Designing a nanobody against a MarR family regulator

The surface this nanobody covers is mostly helical, with exposed hydrophobic side chains, several charged ones and a few adjoining loops. It belongs to a DNA-binding MarR family transcriptional regulator from Micromonosporaceae. All structures and binding effects here are computed, not measured.

Target sequence: MLFHQAAAARLGLSAGDLKTLELIAVDGPFSASELARRTGLTAAGITSVVGRLAAGGFVVRETDPADRRRAIIRATDTERPELAETFARLGQALGGVITEYEPAEQAAIVSYLHRMIEVLREQTIRLGSDPR

Starting nanobody (VHH): QVQLVESGGGLVQAGGSLRLSCAASGADSRFRVMTWFRQAPGKEREFVAAVFALGNIKTYLPSVKGRFTISRDNAKNTVYLQMSSLKPEDTAVYYCGGSHDSIAFFLKSPDYWGQGTQVTVSS

Structure prediction before any mutation:
């Protein structure tokens, strides 16, 4: 998550705004109501975050081709060279580290990391839904 | 079940162009990173290009940079590889990969692979 916070700062975005942008980029496009359901933000909150993302050129509002009275929010295709350099550096560093291990060790490390991501995702869901 | 299906391969003369497509389908088939790899006979599979959903970040193997362009179409859940100025050394089976997290990409181990599409560049 620290890498995401740093990447957000490079884009002039809060961590929350970057998280919303990633959701639109991966699972979108979305209507405002779909975004509200996915994020848990109010309608006003969605208007605010979409407005900031649109002003920065990260998303556009479009007419839904299936229903011309409906608007959808889509991530733009604009390349971000400052992020591309950052991701390339990370990839080089991580690739260098993993190649220091034997192939069987690499497989075990990859498997462990994938399982850790799943465990953390599940605990995050439980934390968000666990009554106190 | 996630399915990645490549298409667009074929035989082309050196200097020619091809556009590869990789259509993703199934539950949980939306990826943070989509990647093209290639494997020539008797060689290890090598990275060609990747596109990240976030920021539309694109990265390329240095030897193809400027000749190949990766892109994605979220509406069709499809990634493309536009190849131009093709050389005989580009001859390989091209594979599409999908990753739910950046770790899988950085370890060159996508969560899912397609079956591959043959590209043959004649001199």
């Amino acid at each position: 998550m620290l890498f995401h916070q740093a990447a957000a700062a490079r884009l002039g975005l809060s961590a929350g705004d970057l998280k919303t942008l990633e959701l639109i980029a991966v699972d979108g496009p979305f209507s405002a109501s779909e975004l509200a359901r996915r994020t848990g933000l109010t309608a006003a909150g969605i208007t605010s975050v979409v407005g900031r993302l649109a002003a920065g050129g990260f998303v556009v509002r479009e007419t839904d081709p299936a229903d011309r009275r409906r608007a959808i929010i889509r991530a733009t295709d604009t390349e971000r060279p400052e992020l591309a350099e950052t991701f390339a550096r990370l990839g080089q560093a991580l690739g260098g580290v993993i190649t220091e291990y034997e192939p069987a060790e690499q497989a075990a490390i990859v498997s462990y990391l994938h399982r850790m991501i799943e465990v953390l995702r599940e605990q995050t869901i439980r934390l968000g839904s666990d009554p106190r | 079940q996630v399915q990645l299906v490549e298409s667009g391969g074929g035989l082309v003369q050196a200097g020619g162009s091809l556009r590869l497509s990789c259509a993703a389908s199934g539950a949980d088939s939306r990826f943070r990173v989509m990647t093209w790899f290639r494997q020539a006979p008797g060689k290890e599979r090598e990275f060609v290009a990747a596109v990240f959903a976030l920021g539309n970040i694109k990265t390329y193997l240095p030897s193809v940079k400027g000749r190949f362009t990766i892109s994605r179409d979220n509406a069709k859940n499809t990634v493309y590889l536009q190849m131009s100025s093709l050389k005989p050394e580009d001859t390989a089976v091209y594979y599409c990969g999908g990753s739910h997290d950046s770790i899988a990409f950085f370890l060159k181990s996508p969560d899912y692979w397609g079956q591959g599409t043959q590209v043959t560049v004649s001199s």

Residues are numbered sequentially along each chain, without an antibody scheme. Each step makes substitutions in the incumbent, meaning the best binder so far.

Step 1 is F52Y+I103P. F52 in CDR2 rests against target F87, and I103 in CDR3 grazes target I117. The predicted binding verdict is strongly unfavorable. The variant cannot be placed reliably on the target, so its contacts offer no explanation. A hydroxyl in a greasy spot could be costly, as could a proline constraining CDR3.

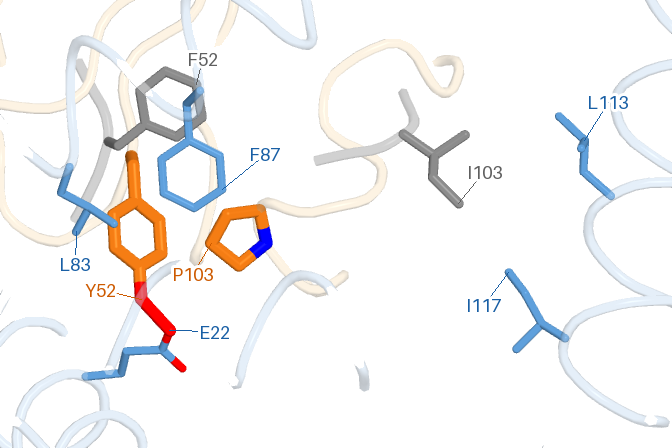
F52Y+I103P near target F87 and I117, with old side chains gray, new ones orange and target residues blue. Throughout, dashed lines are the polar contacts of just the one model drawn; the text follows the consensus of the predictions, so the two can differ.

Step 2 is R30H+D101E. R30 in CDR1 lies against target V26 and hydrogen bonds to the backbone of target G28, while D101 in CDR3 touches target I117. Modelled binding holds steady, and the incumbent stays. H30 keeps the V26 contact without the hydrogen bond, E101 still meets I117, and binder S109 gains a backbone hydrogen bond to target H114. The arginine's bond seems either dispensable or compensated.

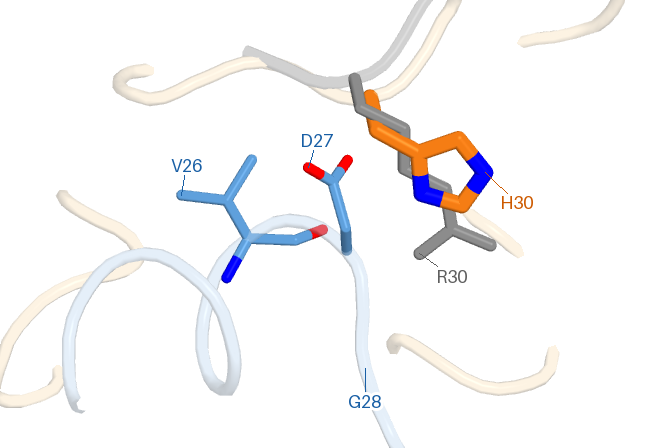
R30H beside target V26, D27 and G28.

Step 3 is F31M+D101Y. F31 in CDR1 only brushes target V26, and D101 sits against target I117. In the complex, this is computed to be an affinity-neutral change, so it is not kept. M31 remains peripheral, while Y101 reaches target R121 as well as I117. The extra contact apparently adds little.

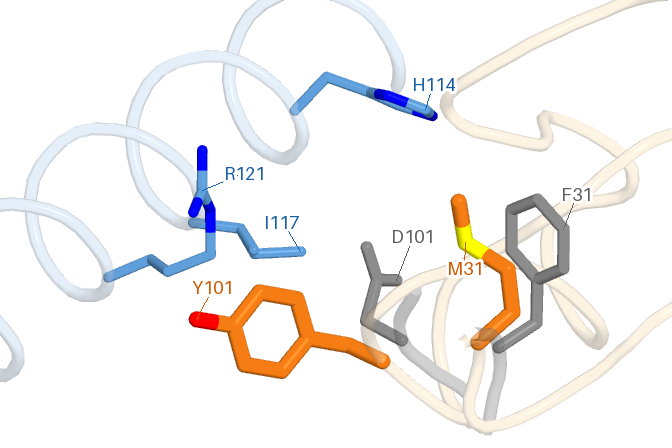
F31M+D101Y with target H114, I117 and R121.

Step 4 is N56R+D111H. N56 in CDR2 hydrogen bonds to the backbone of target D77, and D111 in CDR3 skims target H114. This variant is expected to bind far less avidly than the incumbent. No dependable binding geometry emerges. Arginine might look suited to a loop carrying target D77 and E79, but it may be unable to reproduce asparagine's short backbone bond. D111H could also contribute.

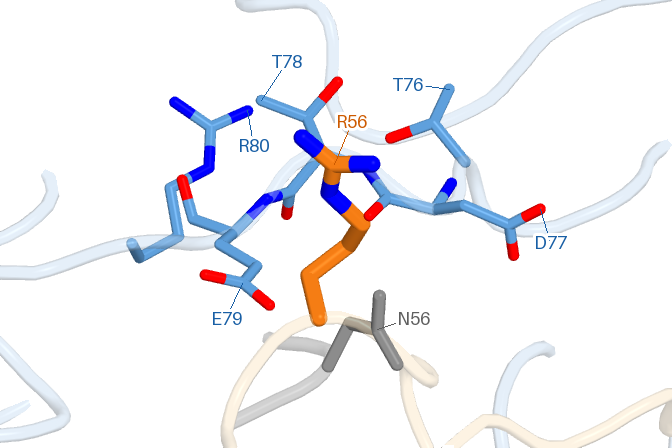
N56R laid onto the earlier design's pose, beside target D77, T78 and E79.

Step 5 is L54S+I57V, both in CDR2. L54 nestles against target L18, L21 and E22, and I57 against target L83, A84 and F87. Looking at this pair, the computed verdict is heavily unfavorable. The model finds no convincing placement. Both substitutions remove nonpolar surface facing the target's helices, and serine adds polarity, so lost hydrophobic burial is a plausible cause.

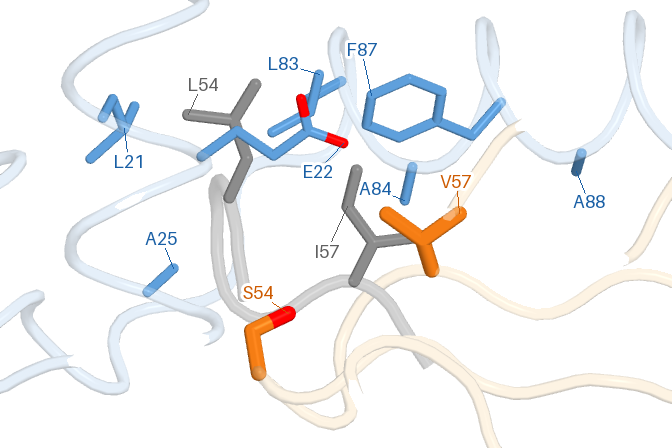
L54S+I57V with target L21, E22, L83, A84 and F87.

Step 6 is R30Y+N56V. R30 contacts target V26 and the G28 backbone, and N56 bonds to the target's D77 backbone. Predicted binding worsens sharply. The variant's position is too uncertain to read contacts from. Valine has no side-chain amide for hydrogen bonding, which may matter at 56, though its effect cannot be separated from the tyrosine's.

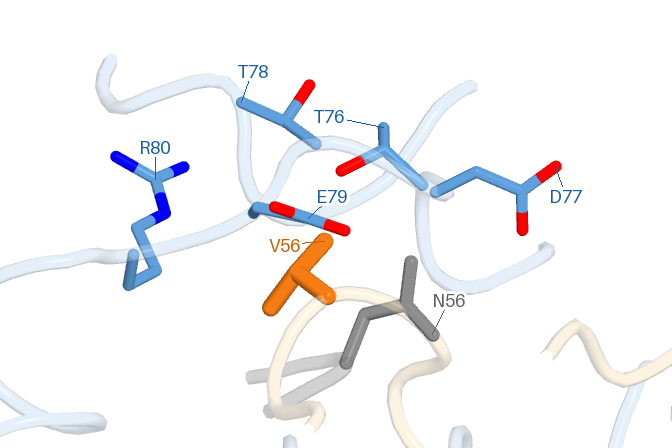
N56V overlaid on the earlier design's pose, near target D77, T78 and E79.

Step 7 is R30S+L107F. R30 again starts against target V26 and G28, while L107 in CDR3 leans on target V110 and L113. The modelled result is a large reduction in affinity, with no trustworthy arrangement of the complex. Serine may be too short to cover V26, and a rigid ring may fit poorly where leucine meets the helix.

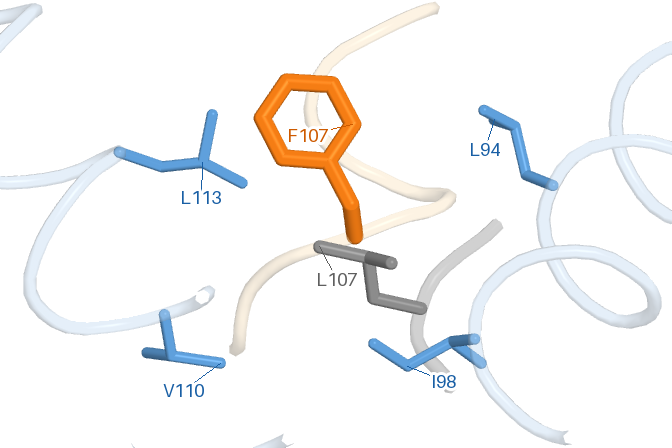
L107F among target L94, I98, V110 and L113.

Step 8 is F106K+L107V. In CDR3, F106 lies across target L90, G91 and L94, next to L107 on target V110 and L113. The variant is predicted to bind less avidly than the incumbent. Its contacts cannot be assigned with confidence. Glycine leaves a shallow space on a helix that suits an aromatic ring, so a charged lysine is probably a poor replacement, and valine shortens the neighboring reach.

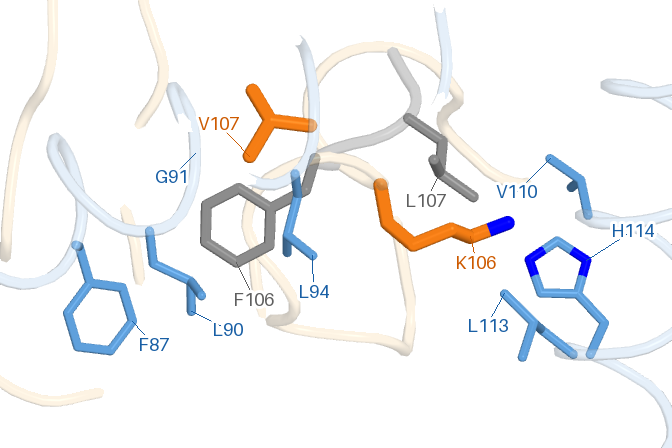
F106K+L107V laid onto the earlier design's pose, with target L90, G91, L94, V110 and L113.

Step 9 is A53M+I57F. A53 in CDR2 fits against target A25 and V26, and I57 spans target L83, A84 and F87. Here the computed binding verdict is unfavorable. M53 loses A25, and F57 loses L83. Binder K58 trades its salt bridge with target E79 for a backbone hydrogen bond, while framework R72 bonds to the target's A25 backbone and framework A75 meets target P29. The added bulk seems to shift how CDR2 sits, at a cost the new contacts do not repay.

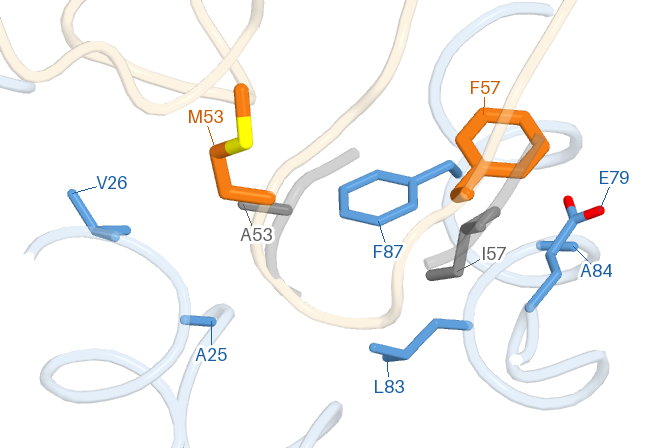
A53M+I57F with target A25, V26, E79, L83, A84 and F87.

Step 10 is R32K+F52L. R32 in CDR1 forms a salt bridge with target E22, and F52 contacts target F87. Predicted binding improves, and this variant becomes the incumbent. K32 preserves the salt bridge and L52 the F87 contact. Binder R72 gains a hydrogen bond to the backbone of target A25, and binder S109 a backbone hydrogen bond to target H114. Smaller side chains doing the same jobs may let the nanobody settle better, although neither substitution can be credited alone.

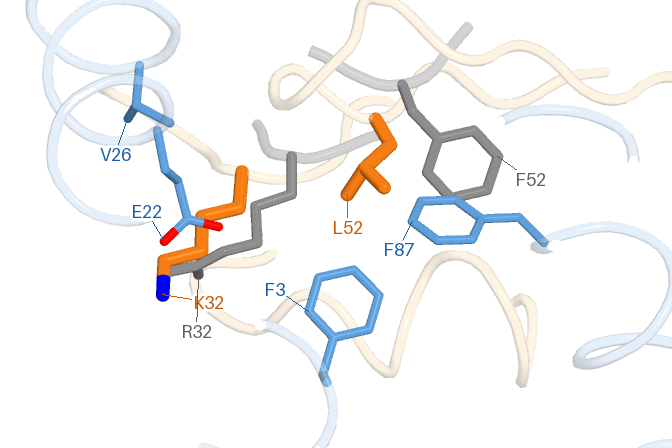
R32K+F52L with target F3, E22, V26 and F87.

Step 11 is R30P+S109Q. In the new incumbent, R30 rests on target V26, and S109 in CDR3 has its backbone bond to target H114. The change is modelled as affinity-reducing. P30 only grazes target V26 and D27, and Q109 holds no stable contact. Binder K32 picks up V26, but binder A53 loses target A25 and V26, and the framework R72 bond disappears. Proline may reshape CDR1 enough to disturb its neighbors.

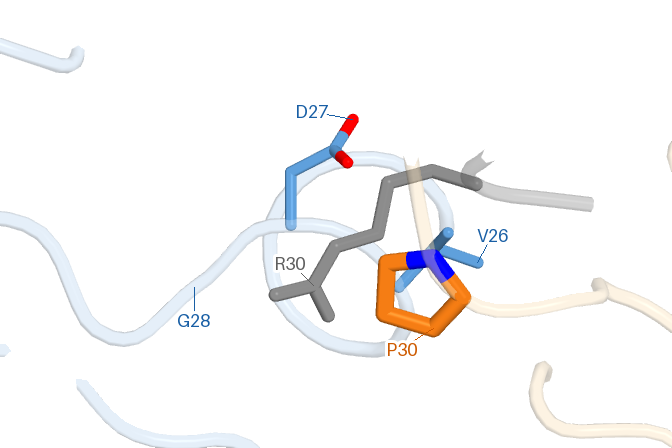
R30P beside target V26, D27 and G28.

Step 12 is K32R+D101M. K32 pairs with target E22, while D101 touches target I117 and now forms a salt bridge with target R121. The variant is expected to bind about as well as the incumbent and is not adopted. R32 keeps the E22 bridge, and M101 lies against target H114 and I117. Binder L107 gains target I98, while binder S109 loses its bond. Nonpolar contact at 101 may be a fair exchange for the charge pair.

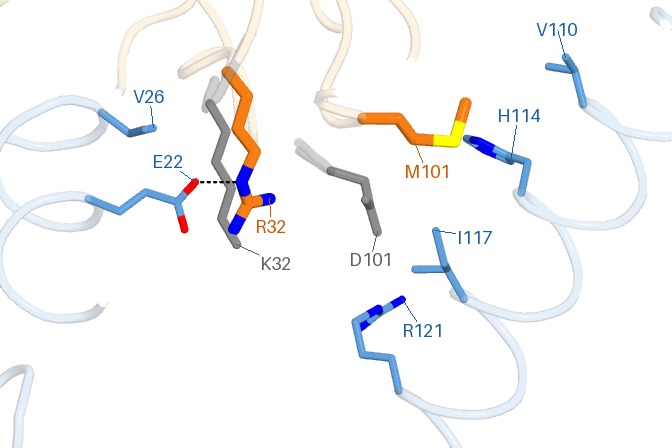
K32R+D101M with target E22, H114, I117 and R121.

Step 13 is L52F+N56L. L52 touches target F87, and N56 bonds to the backbone of target D77. For this pair, the predicted verdict is unfavorable. F52 still meets F87, but L56 merely rests against D77, and binder R72 loses its bond to target A25. Leucine is close to asparagine in size, so the missing polar group is a reasonable suspect, as is the ring restored at 52.

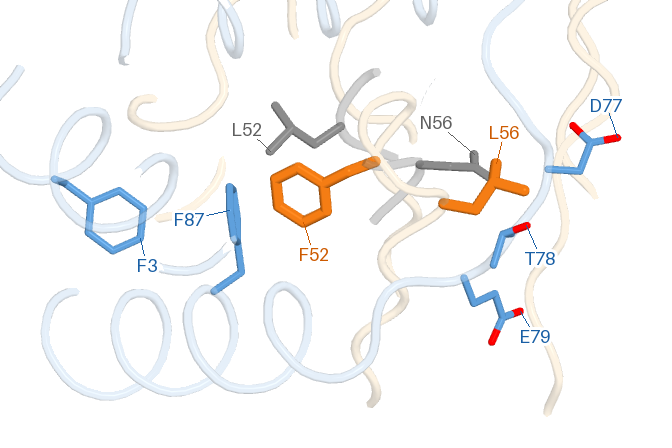
L52F+N56L with target D77, T78, E79 and F87.

Step 14 is R30I+K32N. R30 covers target V26, and K32 makes the salt bridge to target E22. Computed binding worsens greatly, and the model cannot settle on a placement. Short, neutral asparagine cannot form that bridge. Removing both positive charges may also weaken attraction to the acidic patch around target E22 and D27.

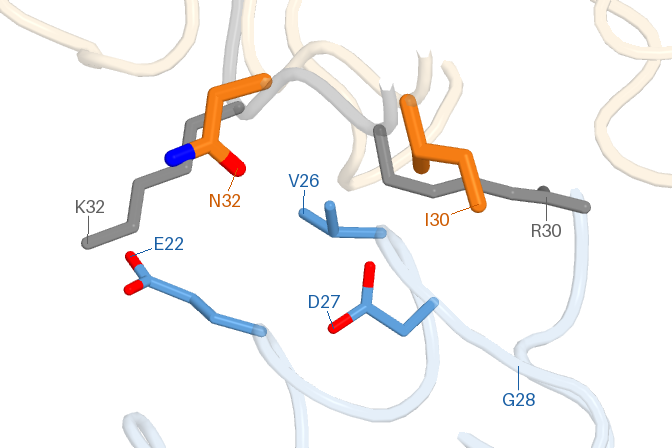
R30I+K32N with target E22, V26, D27 and G28.

Step 15 is D28G+G55F. Binder D28 in CDR1 has no lasting target contact, and G55 in CDR2 just brushes target T78 and L83. The change is predicted to enhance affinity, and both substitutions join the incumbent. Binder G28 makes no steady contact either, but F55 reaches target L11, L18, L21, F58, L83 and F87. Binder K32 gains target V26 as binder A53 loses it, and binder L54 gives up L18. Filling this hydrophobic pocket is the likeliest explanation, though an indirect effect of D28G is not excluded.

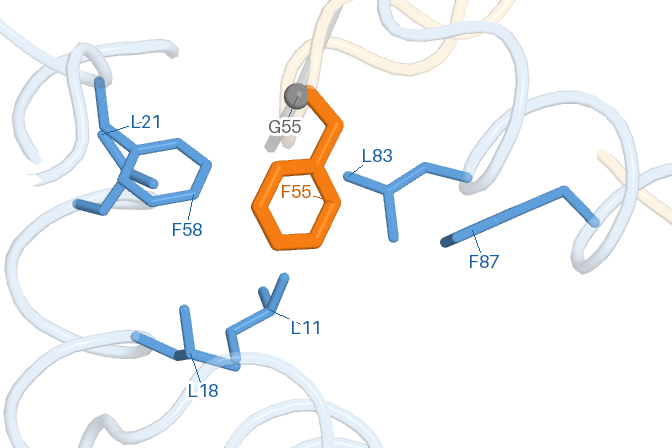
G55F among target L11, L18, L21, F58, L83 and F87.

Step 16 is R30Y+L52W. R30 now lies along target V26 and D27, and L52 touches target F87. The variant is expected to bind less avidly than the incumbent. Y30 keeps only V26. W52 contacts F87, but binder F55 and F106 both lose it. Binder A53, L54 and F55 gain target V26, L18 and L13, respectively. Tryptophan may be crowding its neighbors off F87, and tyrosine removes a positive charge near D27.

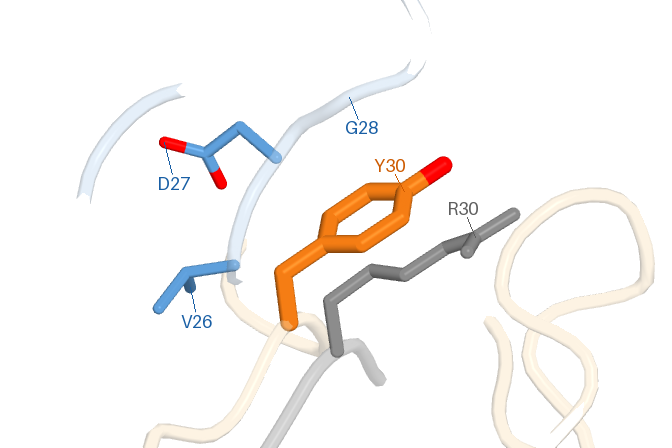
R30Y beside target V26, D27 and G28.

Step 17 is I57L+S109Y. I57 covers target L83, A84 and F87, while S109 now only skims target V110. The modelled binding verdict is neutral, so the incumbent stands. L57 retains just F87, and Y109 settles against V110. Binder L52 loses F87, and target V26 passes from binder K32 to A53. The gain in CDR3 may offset thinner packing in CDR2.

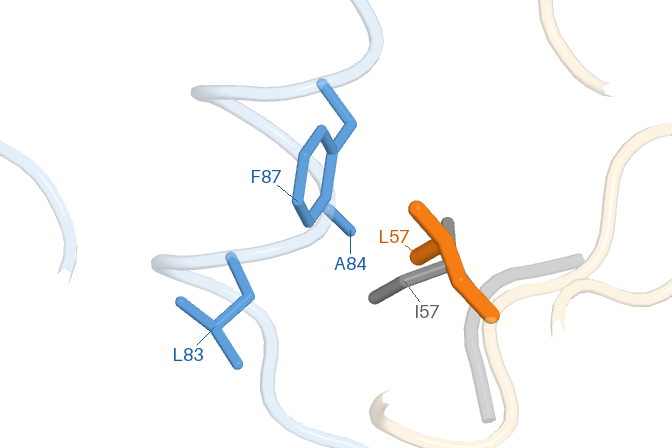
I57L with target L83, A84 and F87.

Step 18 is K32Y+I103L. K32 touches target V26 and forms the bridge to target E22, though it also sits near the like charge of target R121. I103 grazes target H114. Predicted binding worsens. Y32 still touches E22 and V26 but has no salt bridge, and L103 meets target I117. The charge pair is probably worth more than the added contact and any relief from repulsion.

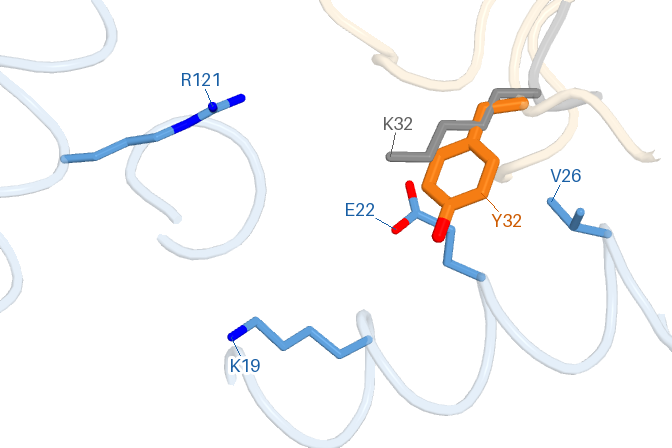
K32Y with target K19, E22, V26 and R121.

The best design overall comes from step 15 and carries D28G+R32K+F52L+G55F. It is predicted to bind far better than the starting nanobody, with moderate confidence in the modelled interface.

Final sequence: QVQLVESGGGLVQAGGSLRLSCAASGAGSRFKVMTWFRQAPGKEREFVAAVLALFNIKTYLPSVKGRFTISRDNAKNTVYLQMSSLKPEDTAVYYCGGSHDSIAFFLKSPDYWGQGTQVTVSS

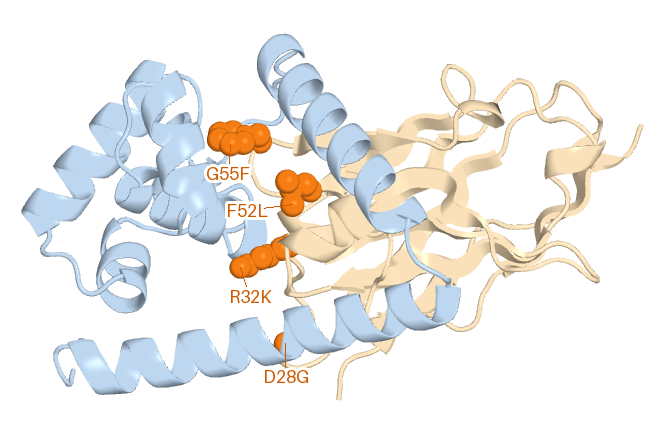
The whole final complex, with the target pale blue, the binder pale orange and the side chains that differ from the start as orange spheres.

The predictions favor a hydrophobic center built on CDR2. That means phenylalanine at binder position 55, in the pocket between target L18, L21, F58 and F87, with medium aliphatic side chains at binder 52, 54 and 57 and a small one at 53. CDR3 extends the patch through F106, on the helix bearing target F87 to L94, and L107, on target V110.

Around that center, they favor lysine or arginine at binder 32 for target E22, and asparagine at 56 for the target's D77 backbone. The best model also pairs binder K58 with target E79 and bonds framework R72 and N74 to the target's backbone at A25 and G28. Arginine stays at binder 30, where only histidine appears in a variant without a predicted loss. Binder 101 looks permissive.

Because the substitutions come in pairs, individual blame remains an inference. Still, the predictions argue against removing the binder's charge at 32 or its amide at 56, placing aromatic rings at 52, putting polar or charged side chains at 54 or 106, resizing L107, and introducing proline at 30 or 103.